Antibody variants against Brochothrix hydroxyethylthiazole kinase

The binder covers a mostly helical surface of hydroxyethylthiazole kinase from Brochothrix, where charged side chains and exposed backbone lie beside a small hydrophobic patch. All structures and outcomes here are computed rather than measured, so experiments could tell a different story.

Target sequence: MSDVPEIFEKESSRDQAVILKMTEMTPEKLATMIKLGKEANRYKVPLLLEPIAVGESIEQFHSFQELIKYLSFDVIIADFTTILALSGRKSMGDGLEIIRENEQLLAEIANVYQSVIIVEAETVFISAGASLIENDAVQAKGFNLALMTAKYLADGEQEVSAIQHALSFIE

Starting antibody Fv: VH: QITLKESGPTLVKPTQTLTLTCTVSGFSALVLYDHWIRQPPGKALEWLGVIWDDGSTDYNAAFMSRLTITKDNSKNQVVLTMNNMDPVDTATYYCARNHAIVNALFYWGQGTLVTVSS VL: DIQMTQSPSSLSASVGDRVTITCKASQDISNALAWYQQKPGKAPKLLIYDVFRRKTGVPDRFSGSGYGTDFTFTISSLQPEDIATYFCQQSDSLPWTFGQGTKLEIK

The predicted pose of the binder on its target:
């Protein structure tokens, strides 16, 4: 499994996007991600984060906190357990119902991190800080939402537009 | 929208006990923690303590022998009790809140003046 | 306890000027720093948290930078409504501590 962040470069242009995927974090991966993310922030390159197991692992949670301390992310694509951890909740039952019953949850997280929050579950939830958007798209096998979203961000699309465009390929 | 309001203003005599109530209204989907902070006239803010969502507390060591923070979630109230008040404790007292995921004070009450005088 | 020392203690500048305020921590606090604005008779208002993050609604002219012990707060183009006292706060360890503030006046 690759520890190296992904960079998307538009052909013959300087438009790029960076995805930091938190697969099995180590101190070395964290340092590399922070360095690359700082360069992305400095040059206004779109920066995406895929937190993994943040609600289930102390090391993953620590790495997430360090990344957030140093970096501004345009988009965060998270699983439900990560969202619970970020809300300060332990366990509150069915993840879909918690998000639907707390329409402001993702919006509050989005506002705190100044990031568009995307949750991939049975459906896809999106918040840019105002309200909850739900997209019923079902992911096809092998579809990489973060990768497709990053491609549209690198093309210059706004965050919500980029993610909904990426989702249009799986309906 | 979260709103905080301290009780008062309060005049207290030296040696008496101060009790301030912070009433919280509004809703946040994030877990929040409650702080008390004071500001003596013309001086820097002083952090007094915090009560966490599980009811445990941490206090500034300079005040911890005289200080108690409690909360009543059914009334949306956070209460500061400070014993043995002295004229040097004259200050504006604030309640404030941070989000579980950020250690900065996003919400502040308007403040309440506490005067300690004979 | 971590001491937070601000410079300058007071500052006078003209509308449109770039204003810089520094904050120094007595020990390494990483990125655990916030900046507040306080107008006379009012509660503090959070402007910036985690060194560089502007709270929603805070104008772009306000910015923060730094790491470890040395931090900088900047107003890129001073406006009349920016008259206030500004202070930093560390949240690396309890007790949370505040700088003494910088009083900003407009000439």
């Amino acid at each position: 499994m690759s520890d190296v962040p992904e960079i998307f470069e538009k052909e013959s242009s300087r438009d790029q996007a960076v995805i930091l995927k938190m697969t099995e974090m180590t101190p070395e991966k964290l340092a590399t991600m922070i360095k690359l993310g700082k360069e992305a922030n400095r040059y206004k390159v779109p920066l995406l984060l895929e937190p993994i197991a943040v609600g289930e692992s102390i090391e993953q949670f620590h790495s997430f906190q360090e990344l957030i301390k140093y970096l501004s992310f345009d988009v965060i694509i998270a699983d439900f357990t990560t969202i619970l951890a970020l809300s300060g909740r332990k366990s509150m039952g069915d993840g879909l119902e918690i998000i639907r019953e707390n329409e402001q949850l993702l919006a509050e997280i989005a506002n705190v991190y100044q990031s568009v929050i995307i949750v991939e579950a049975e459906t896809v939830f999106i918040s840019a800080g105002a309200s909850l958007i739900e997209n019923d798209a079902v992911q096809a096998k092998g579809f990489n939402l973060a990768l497709m979203t990053a491609k549209y961000l690198a093309d210059g699309e706004q965050e919500v537009s980029a993610i909904q465009h990426a989702l249009s390929f799986i309906e | 929208q979260i709103t905080l309001k301290e009780s008062g203003p309060t005049l207290v005599k030296p040696t008496q006990t101060l009790t301030l109530t912070c009433t919280v209204s509004g809703f946040s989907a994030l877990v929040l923690y409650d702080h008390w902070i004071r500001q003596p006239p013309g001086k820097a803010l002083e952090w007094l303590g915090v009560i966490w969502d599980d009811g445990s507390t941490d206090y500034n060591a300079a005040f911890m022998s005289r200080l108690t923070i409690t909360k009543d979630n059914s009334k949306n109230q956070v209460v500061l009790t400070m014993n043995n008040m002295d004229p040097v404790d004259t200050a504006t007292y604030y309640c404030a809140r941070n989000h579980a995921i950020v250690n900065a004070l996003f919400y502040w009450g308007q403040g309440t003046l506490v005067t300690v005088s004979s | 306890d971590i001491q937070m020392t601000q410079s300058p203690s007071s500052l006078s500048a003209s509308v449109g000027d770039r204003v810089t305020i520094t904050c120094k921590a007595s020990q390494d606090i990483s990125n655990a720093l916030a900046w507040y604005q306080q107008k006379p008779g009012k509660a503090p208002k959070l402007l910036i948290y985690d060194v560089f993050r502007r709270k929603t609604g805070v104008p772009d002219r306000f910015s923060g930078s730094g790491y470890g012990t040395d931090f900088t707060f900047t107003i890129s183009s001073l406006q009349p409504e920016d008259i206030a006292t500004y202070f930093c706060q560390q949240s690396d360890s309890l007790p949370w501590t505040f700088g003494q503030g910088t009083k900003l006046e407009i000439k």

The prefixes H: and L: mark the binder's heavy and light chains, and residues without a prefix belong to the target. Numbering is sequential along each chain and follows no antibody scheme. Each variant is made from the baseline, the best design so far, and compared with it.

Problem 1. What does H:S28H, in CDR-H1, do to the starting design?

Solution. The variant is predicted to bind more weakly. H:Ser28 hydrogen bonds to Glu108 on a target helix. The larger histidine may be unable to reproduce that short contact, although the variant's structure is too uncertain to confirm this.

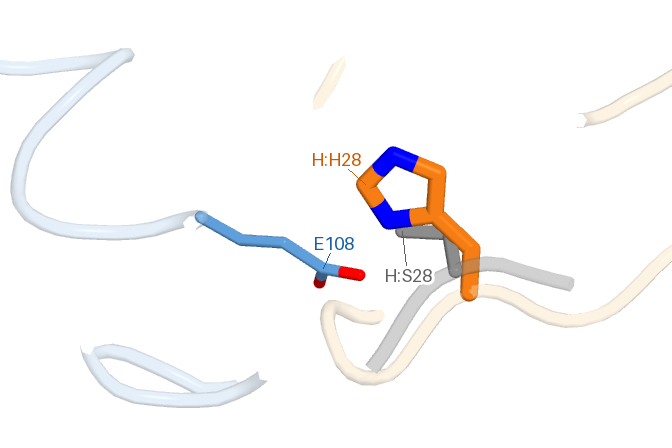
H:S28H beside Glu108, with the old side chain in gray, the new one in orange and target residues in blue. In every panel, a dashed line is a polar contact in that particular model; a bond that most other predictions lack is treated as absent in the text.

Problem 2. How does H:A29P, one position along, fare?

Solution. Predicted binding is weaker. The backbone of H:Ala29 hydrogen bonds to Arg89 and Glu108, and the residue rests against Leu105. Proline has no amide hydrogen to donate and restricts the loop's shape, so it plausibly disturbs these bonds. Its own contacts cannot be assigned reliably.

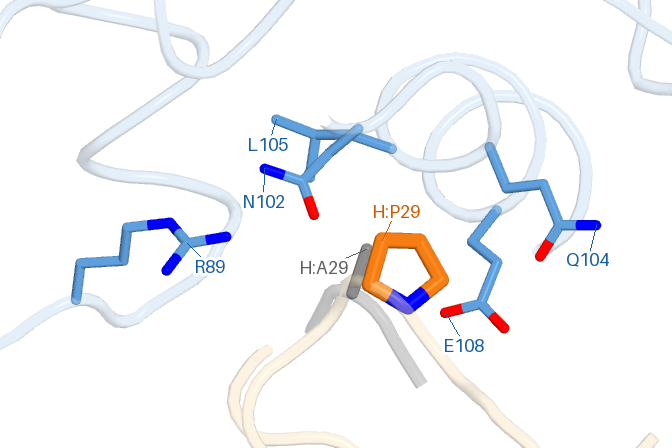
H:A29P with Arg89, Leu105 and Glu108.

Problem 3. What happens with H:A100N/L:R53I, in CDR-H3 and CDR-L2?

Solution. The pair is predicted to bind more weakly. H:Ala100 only grazes Gly88, whereas L:Arg53 hydrogen bonds to the backbone of Ile68, Leu71 and Tyr113. An isoleucine side chain cannot make those bonds. That is the likelier cause, but the substitutions come together and yield no dependable structure.

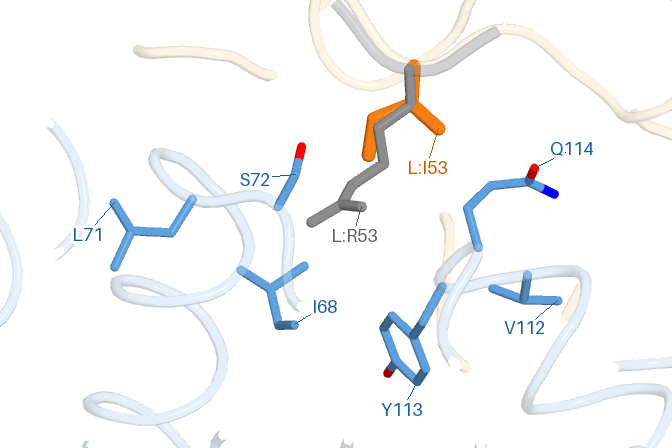
L:R53I with Ile68, Leu71, Tyr113 and their neighbours.

Problem 4. Where does H:H99S/L:R53L, in the same two loops, rank?

Solution. It falls below the baseline, with weaker predicted binding. H:His99 lies against Val112, which a small serine may not reach, and leucine lacks the hydrogen bond donors of L:Arg53. The new arrangement is uncertain, and either substitution could contribute.

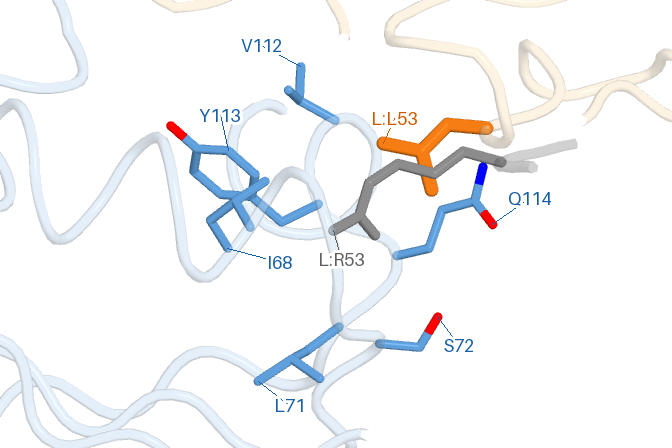
L:R53L with Ile68, Leu71, Val112 and Tyr113.

Problem 5. What is the effect of L:N31D in CDR-L1?

Solution. This variant is predicted to bind more weakly. L:Asn31 touches Lys69 and hydrogen bonds to its backbone. An acid near a lysine looks attractive, but aspartate lacks the amide group that can donate to a backbone carbonyl. This remains an inference, since the variant cannot be placed with confidence.

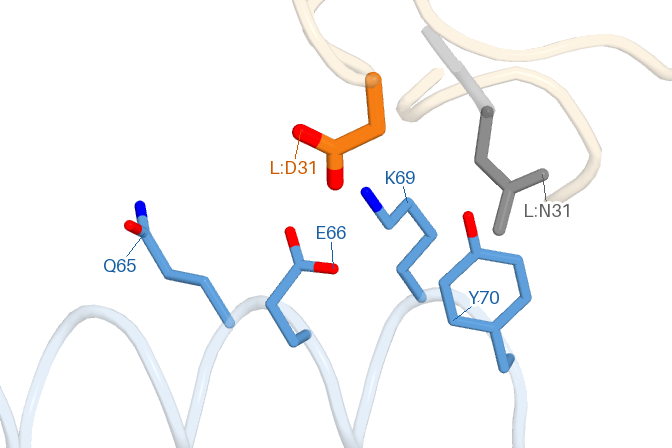
L:N31D with Gln65, Glu66, Lys69 and Tyr70.

Problem 6. How does H:S28R compare with the baseline?

Solution. Weaker binding is predicted, and the starting design remains the baseline. Arginine could in principle pair with Glu108, the partner of H:Ser28, but no reliable structure shows this. Together with the histidine result, it suggests that the position suits a small side chain.

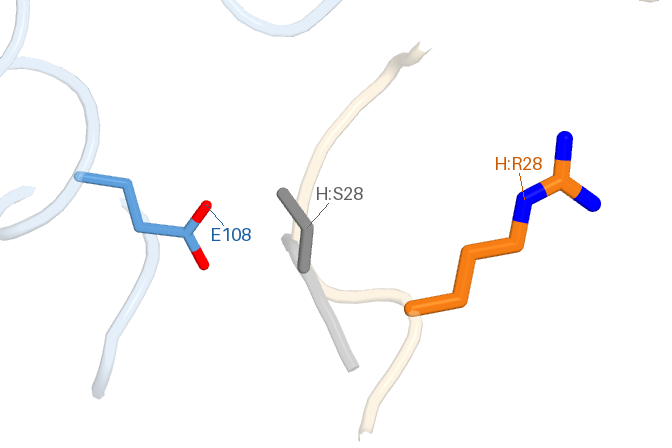
H:S28R laid onto the earlier design's pose, beside Glu108.

Problem 7. What follows from L:A32D in CDR-L1?

Solution. The variant is predicted to bind far more tightly and becomes the baseline. L:Ala32 has no lasting target contact, while L:Asp32 forms a salt bridge with Lys69. The added charge pair probably explains the gain, and here it comes without giving up L:Asn31.

Elsewhere, H:Phe27 now meets Gln104, and framework residue L:Tyr49 bonds to the Asn111 backbone and leans on Val112. L:Phe52 loses contact with Lys69, and L:Tyr67 loses its hydrogen bond to Tyr70.

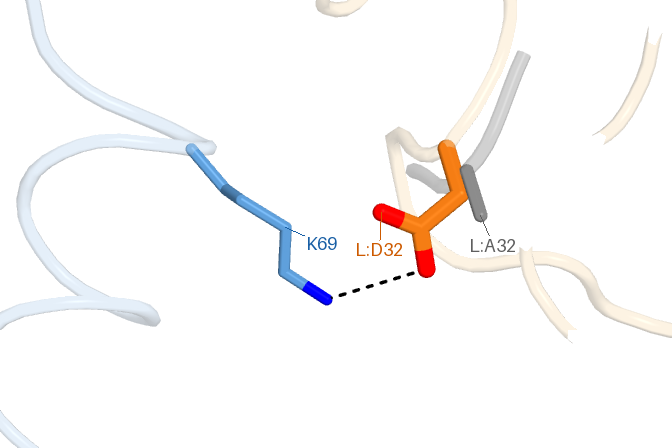
L:A32D beside Lys69.

Problem 8. What does L:N31P/L:D32Y do to this baseline?

Solution. It is predicted to bind more weakly. L:Pro31 still touches Lys69 but gives up the asparagine's backbone hydrogen bond and its contact with Tyr70. L:Tyr32 loses the salt bridge and only brushes Gln65, and H:Phe27 leaves Gln104. Both lost bonds to Lys69 may matter, though their shares cannot be separated.

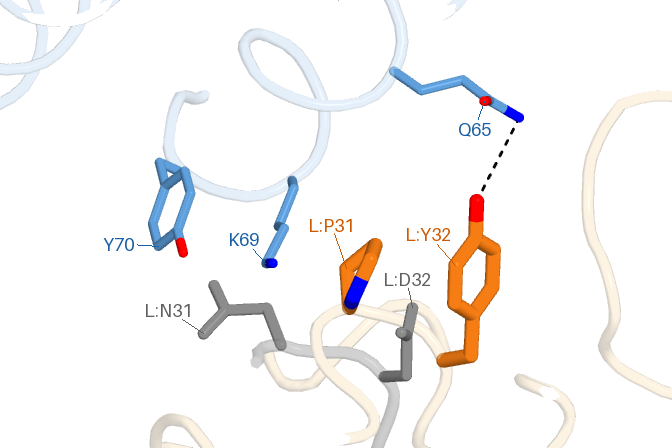
L:N31P/L:D32Y with Gln65, Lys69 and Tyr70.

Problem 9. How does L:S30D, also in CDR-L1, fare?

Solution. Tighter binding is predicted, and the substitution joins the baseline. L:Ser30 hardly reaches Lys69 and Tyr70. L:Asp30 makes a salt bridge and a backbone hydrogen bond with Lys69, plus a hydrogen bond to Tyr70, and L:Asp50 also comes against Lys69. These gains apparently outweigh the new acid's closeness to negatively charged Glu66.

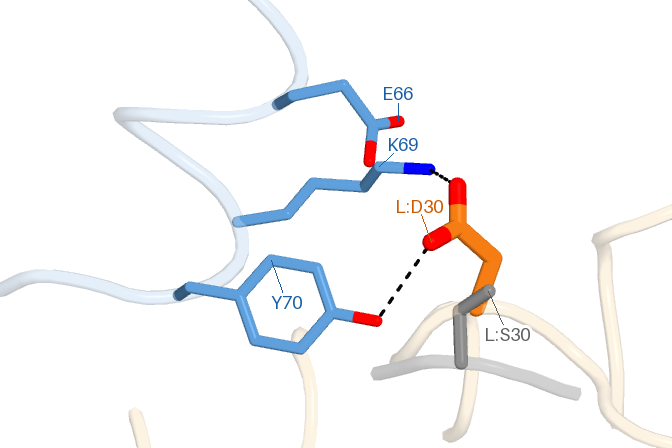
L:S30D with Glu66, Lys69 and Tyr70.

Problem 10. What is the effect of L:D50K in CDR-L2?

Solution. The variant is predicted to bind far more weakly. L:Asp50 sits against Lys69, so a lysine here would probably repel the very residue that L:Asp30 and L:Asp32 attract. No trustworthy structure shows where the new side chain goes.

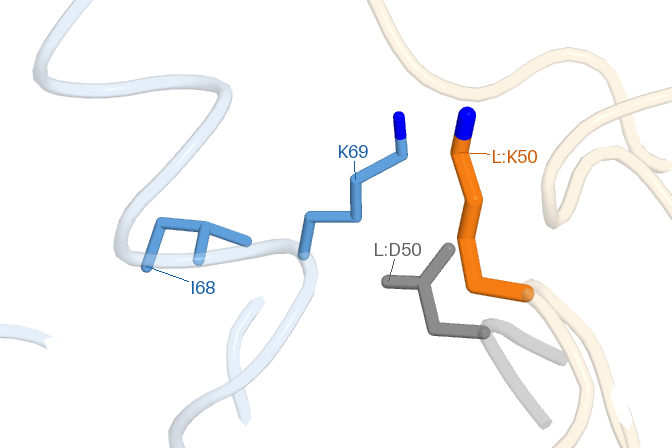
L:D50K with Ile68 and Lys69.

Problem 11. What happens with H:F27Q/L:F52Y, in CDR-H1 and CDR-L2?

Solution. Predicted binding is far weaker. H:Gln27 loses the contact that H:Phe27 makes with Gln104. L:Phe52 rests on Tyr70 and Leu71, whereas L:Tyr52 rests on Tyr70 and Ser72 and bonds to the backbone of Leu71 and Ser72.

Meanwhile, L:Asp30 loses its salt bridge and backbone bond to Lys69. The new hydrogen bonds may thus come at the price of more valuable contacts, but neither substitution can be blamed alone.

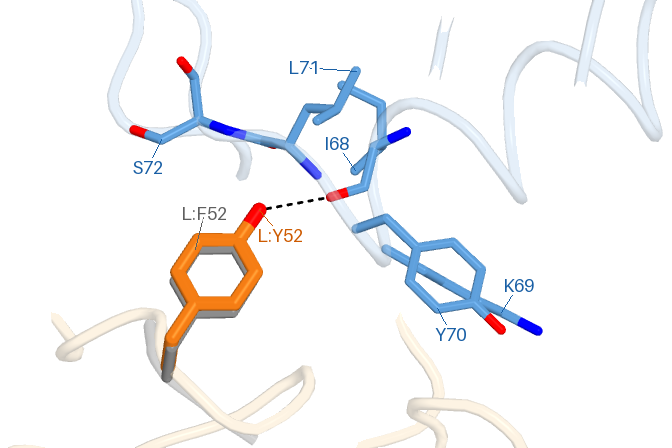
L:F52Y with Lys69, Tyr70, Leu71 and Ser72.

Problem 12. Where does H:F27Y/H:H99P, in CDR-H1 and CDR-H3, rank?

Solution. It is predicted to bind more tightly, and both substitutions are carried forward. H:Tyr27 keeps the ring against Gln104 and adds a hydrogen bond to Asn102. H:Pro99 touches Val112 less than histidine does, but H:Phe106 now meets Val112 and L:Thr56 bonds to Asn111. The gain could come from the hydroxyl, from proline reshaping CDR-H3, or from both.

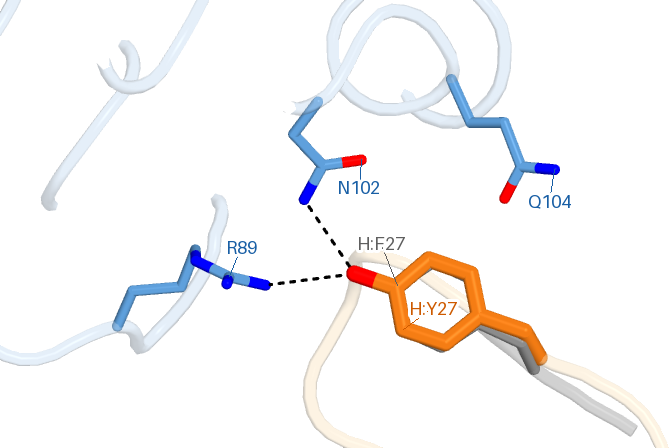
H:F27Y with Arg89, Asn102 and Gln104.

Problem 13. What follows from H:Y27M/H:F106L, in those same loops?

Solution. The pair is predicted to bind more weakly. H:Met27 does not maintain the contacts with Asn102 and Gln104, nor H:Leu106 the one with Val112. Also lost are the backbone bond from L:Asp30 to Lys69, the bond from L:Tyr49 to Asn111, and a contact between L:Phe52 and Ser72. Aromatic shape seems useful at one or both substituted positions.

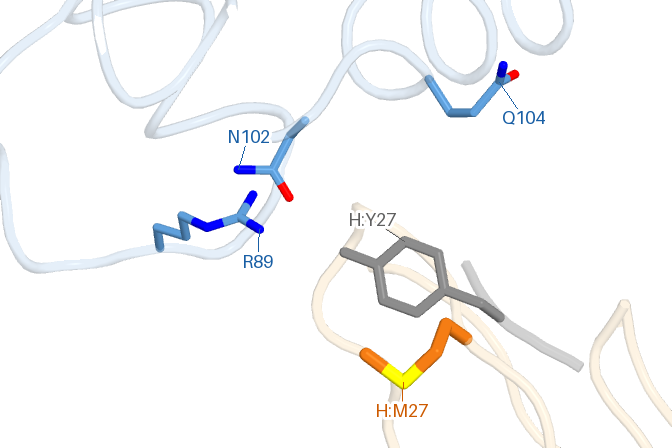
H:Y27M with Arg89, Asn102 and Gln104.

Problem 14. How does H:V31Y in CDR-H1 compare with the baseline?

Solution. Weaker binding is predicted. Valine and tyrosine both make a backbone-to-backbone hydrogen bond with Ser87 and lie against Gly88, so the contacts do not explain the difference.

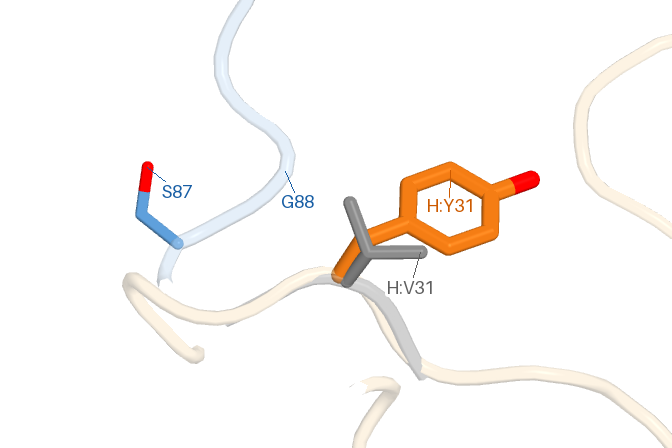
H:V31Y with Ser87 and Gly88.

The best design overall is the variant from Problem 12. It carries H:F27Y/H:H99P/L:S30D/L:A32D and is predicted to bind far more tightly than the start, with a confidently modelled interface.

Final sequence: VH: QITLKESGPTLVKPTQTLTLTCTVSGYSALVLYDHWIRQPPGKALEWLGVIWDDGSTDYNAAFMSRLTITKDNSKNQVVLTMNNMDPVDTATYYCARNPAIVNALFYWGQGTLVTVSS VL: DIQMTQSPSSLSASVGDRVTITCKASQDIDNDLAWYQQKPGKAPKLLIYDVFRRKTGVPDRFSGSGYGTDFTFTISSLQPEDIATYFCQQSDSLPWTFGQGTKLEIK

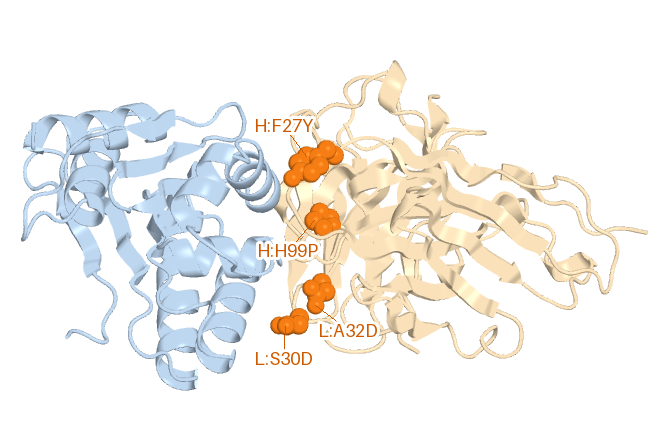
The final complex, with the target in pale blue, the binder in pale orange and side chains that differ from the start as orange spheres.

The predictions chiefly favor negative charge around Lys69, with salt bridges from L:Asp30 and L:Asp32 and with L:Asp50 alongside. They also favor hydrogen bond donors facing exposed target backbone, as L:Asn31 and probably L:Arg53 illustrate. In CDR-H1 they prefer small residues near Glu108, namely H:Ser28 and H:Ala29. H:Tyr27 appears to suit Asn102 and Gln104, although it is tested only with other substitutions. Hydrophobic H:Ile101, H:Val102 and H:Phe106 cover the patch around Val112.

The predictions argue against lysine in place of L:Asp50, aspartate in place of L:Asn31, proline in place of H:Ala29, and bulky replacements for H:Ser28 or H:Val31. With less certainty, they also disfavor nonpolar replacements for L:Arg53 and changes that gain hydrogen bonds elsewhere while loosening those around Lys69.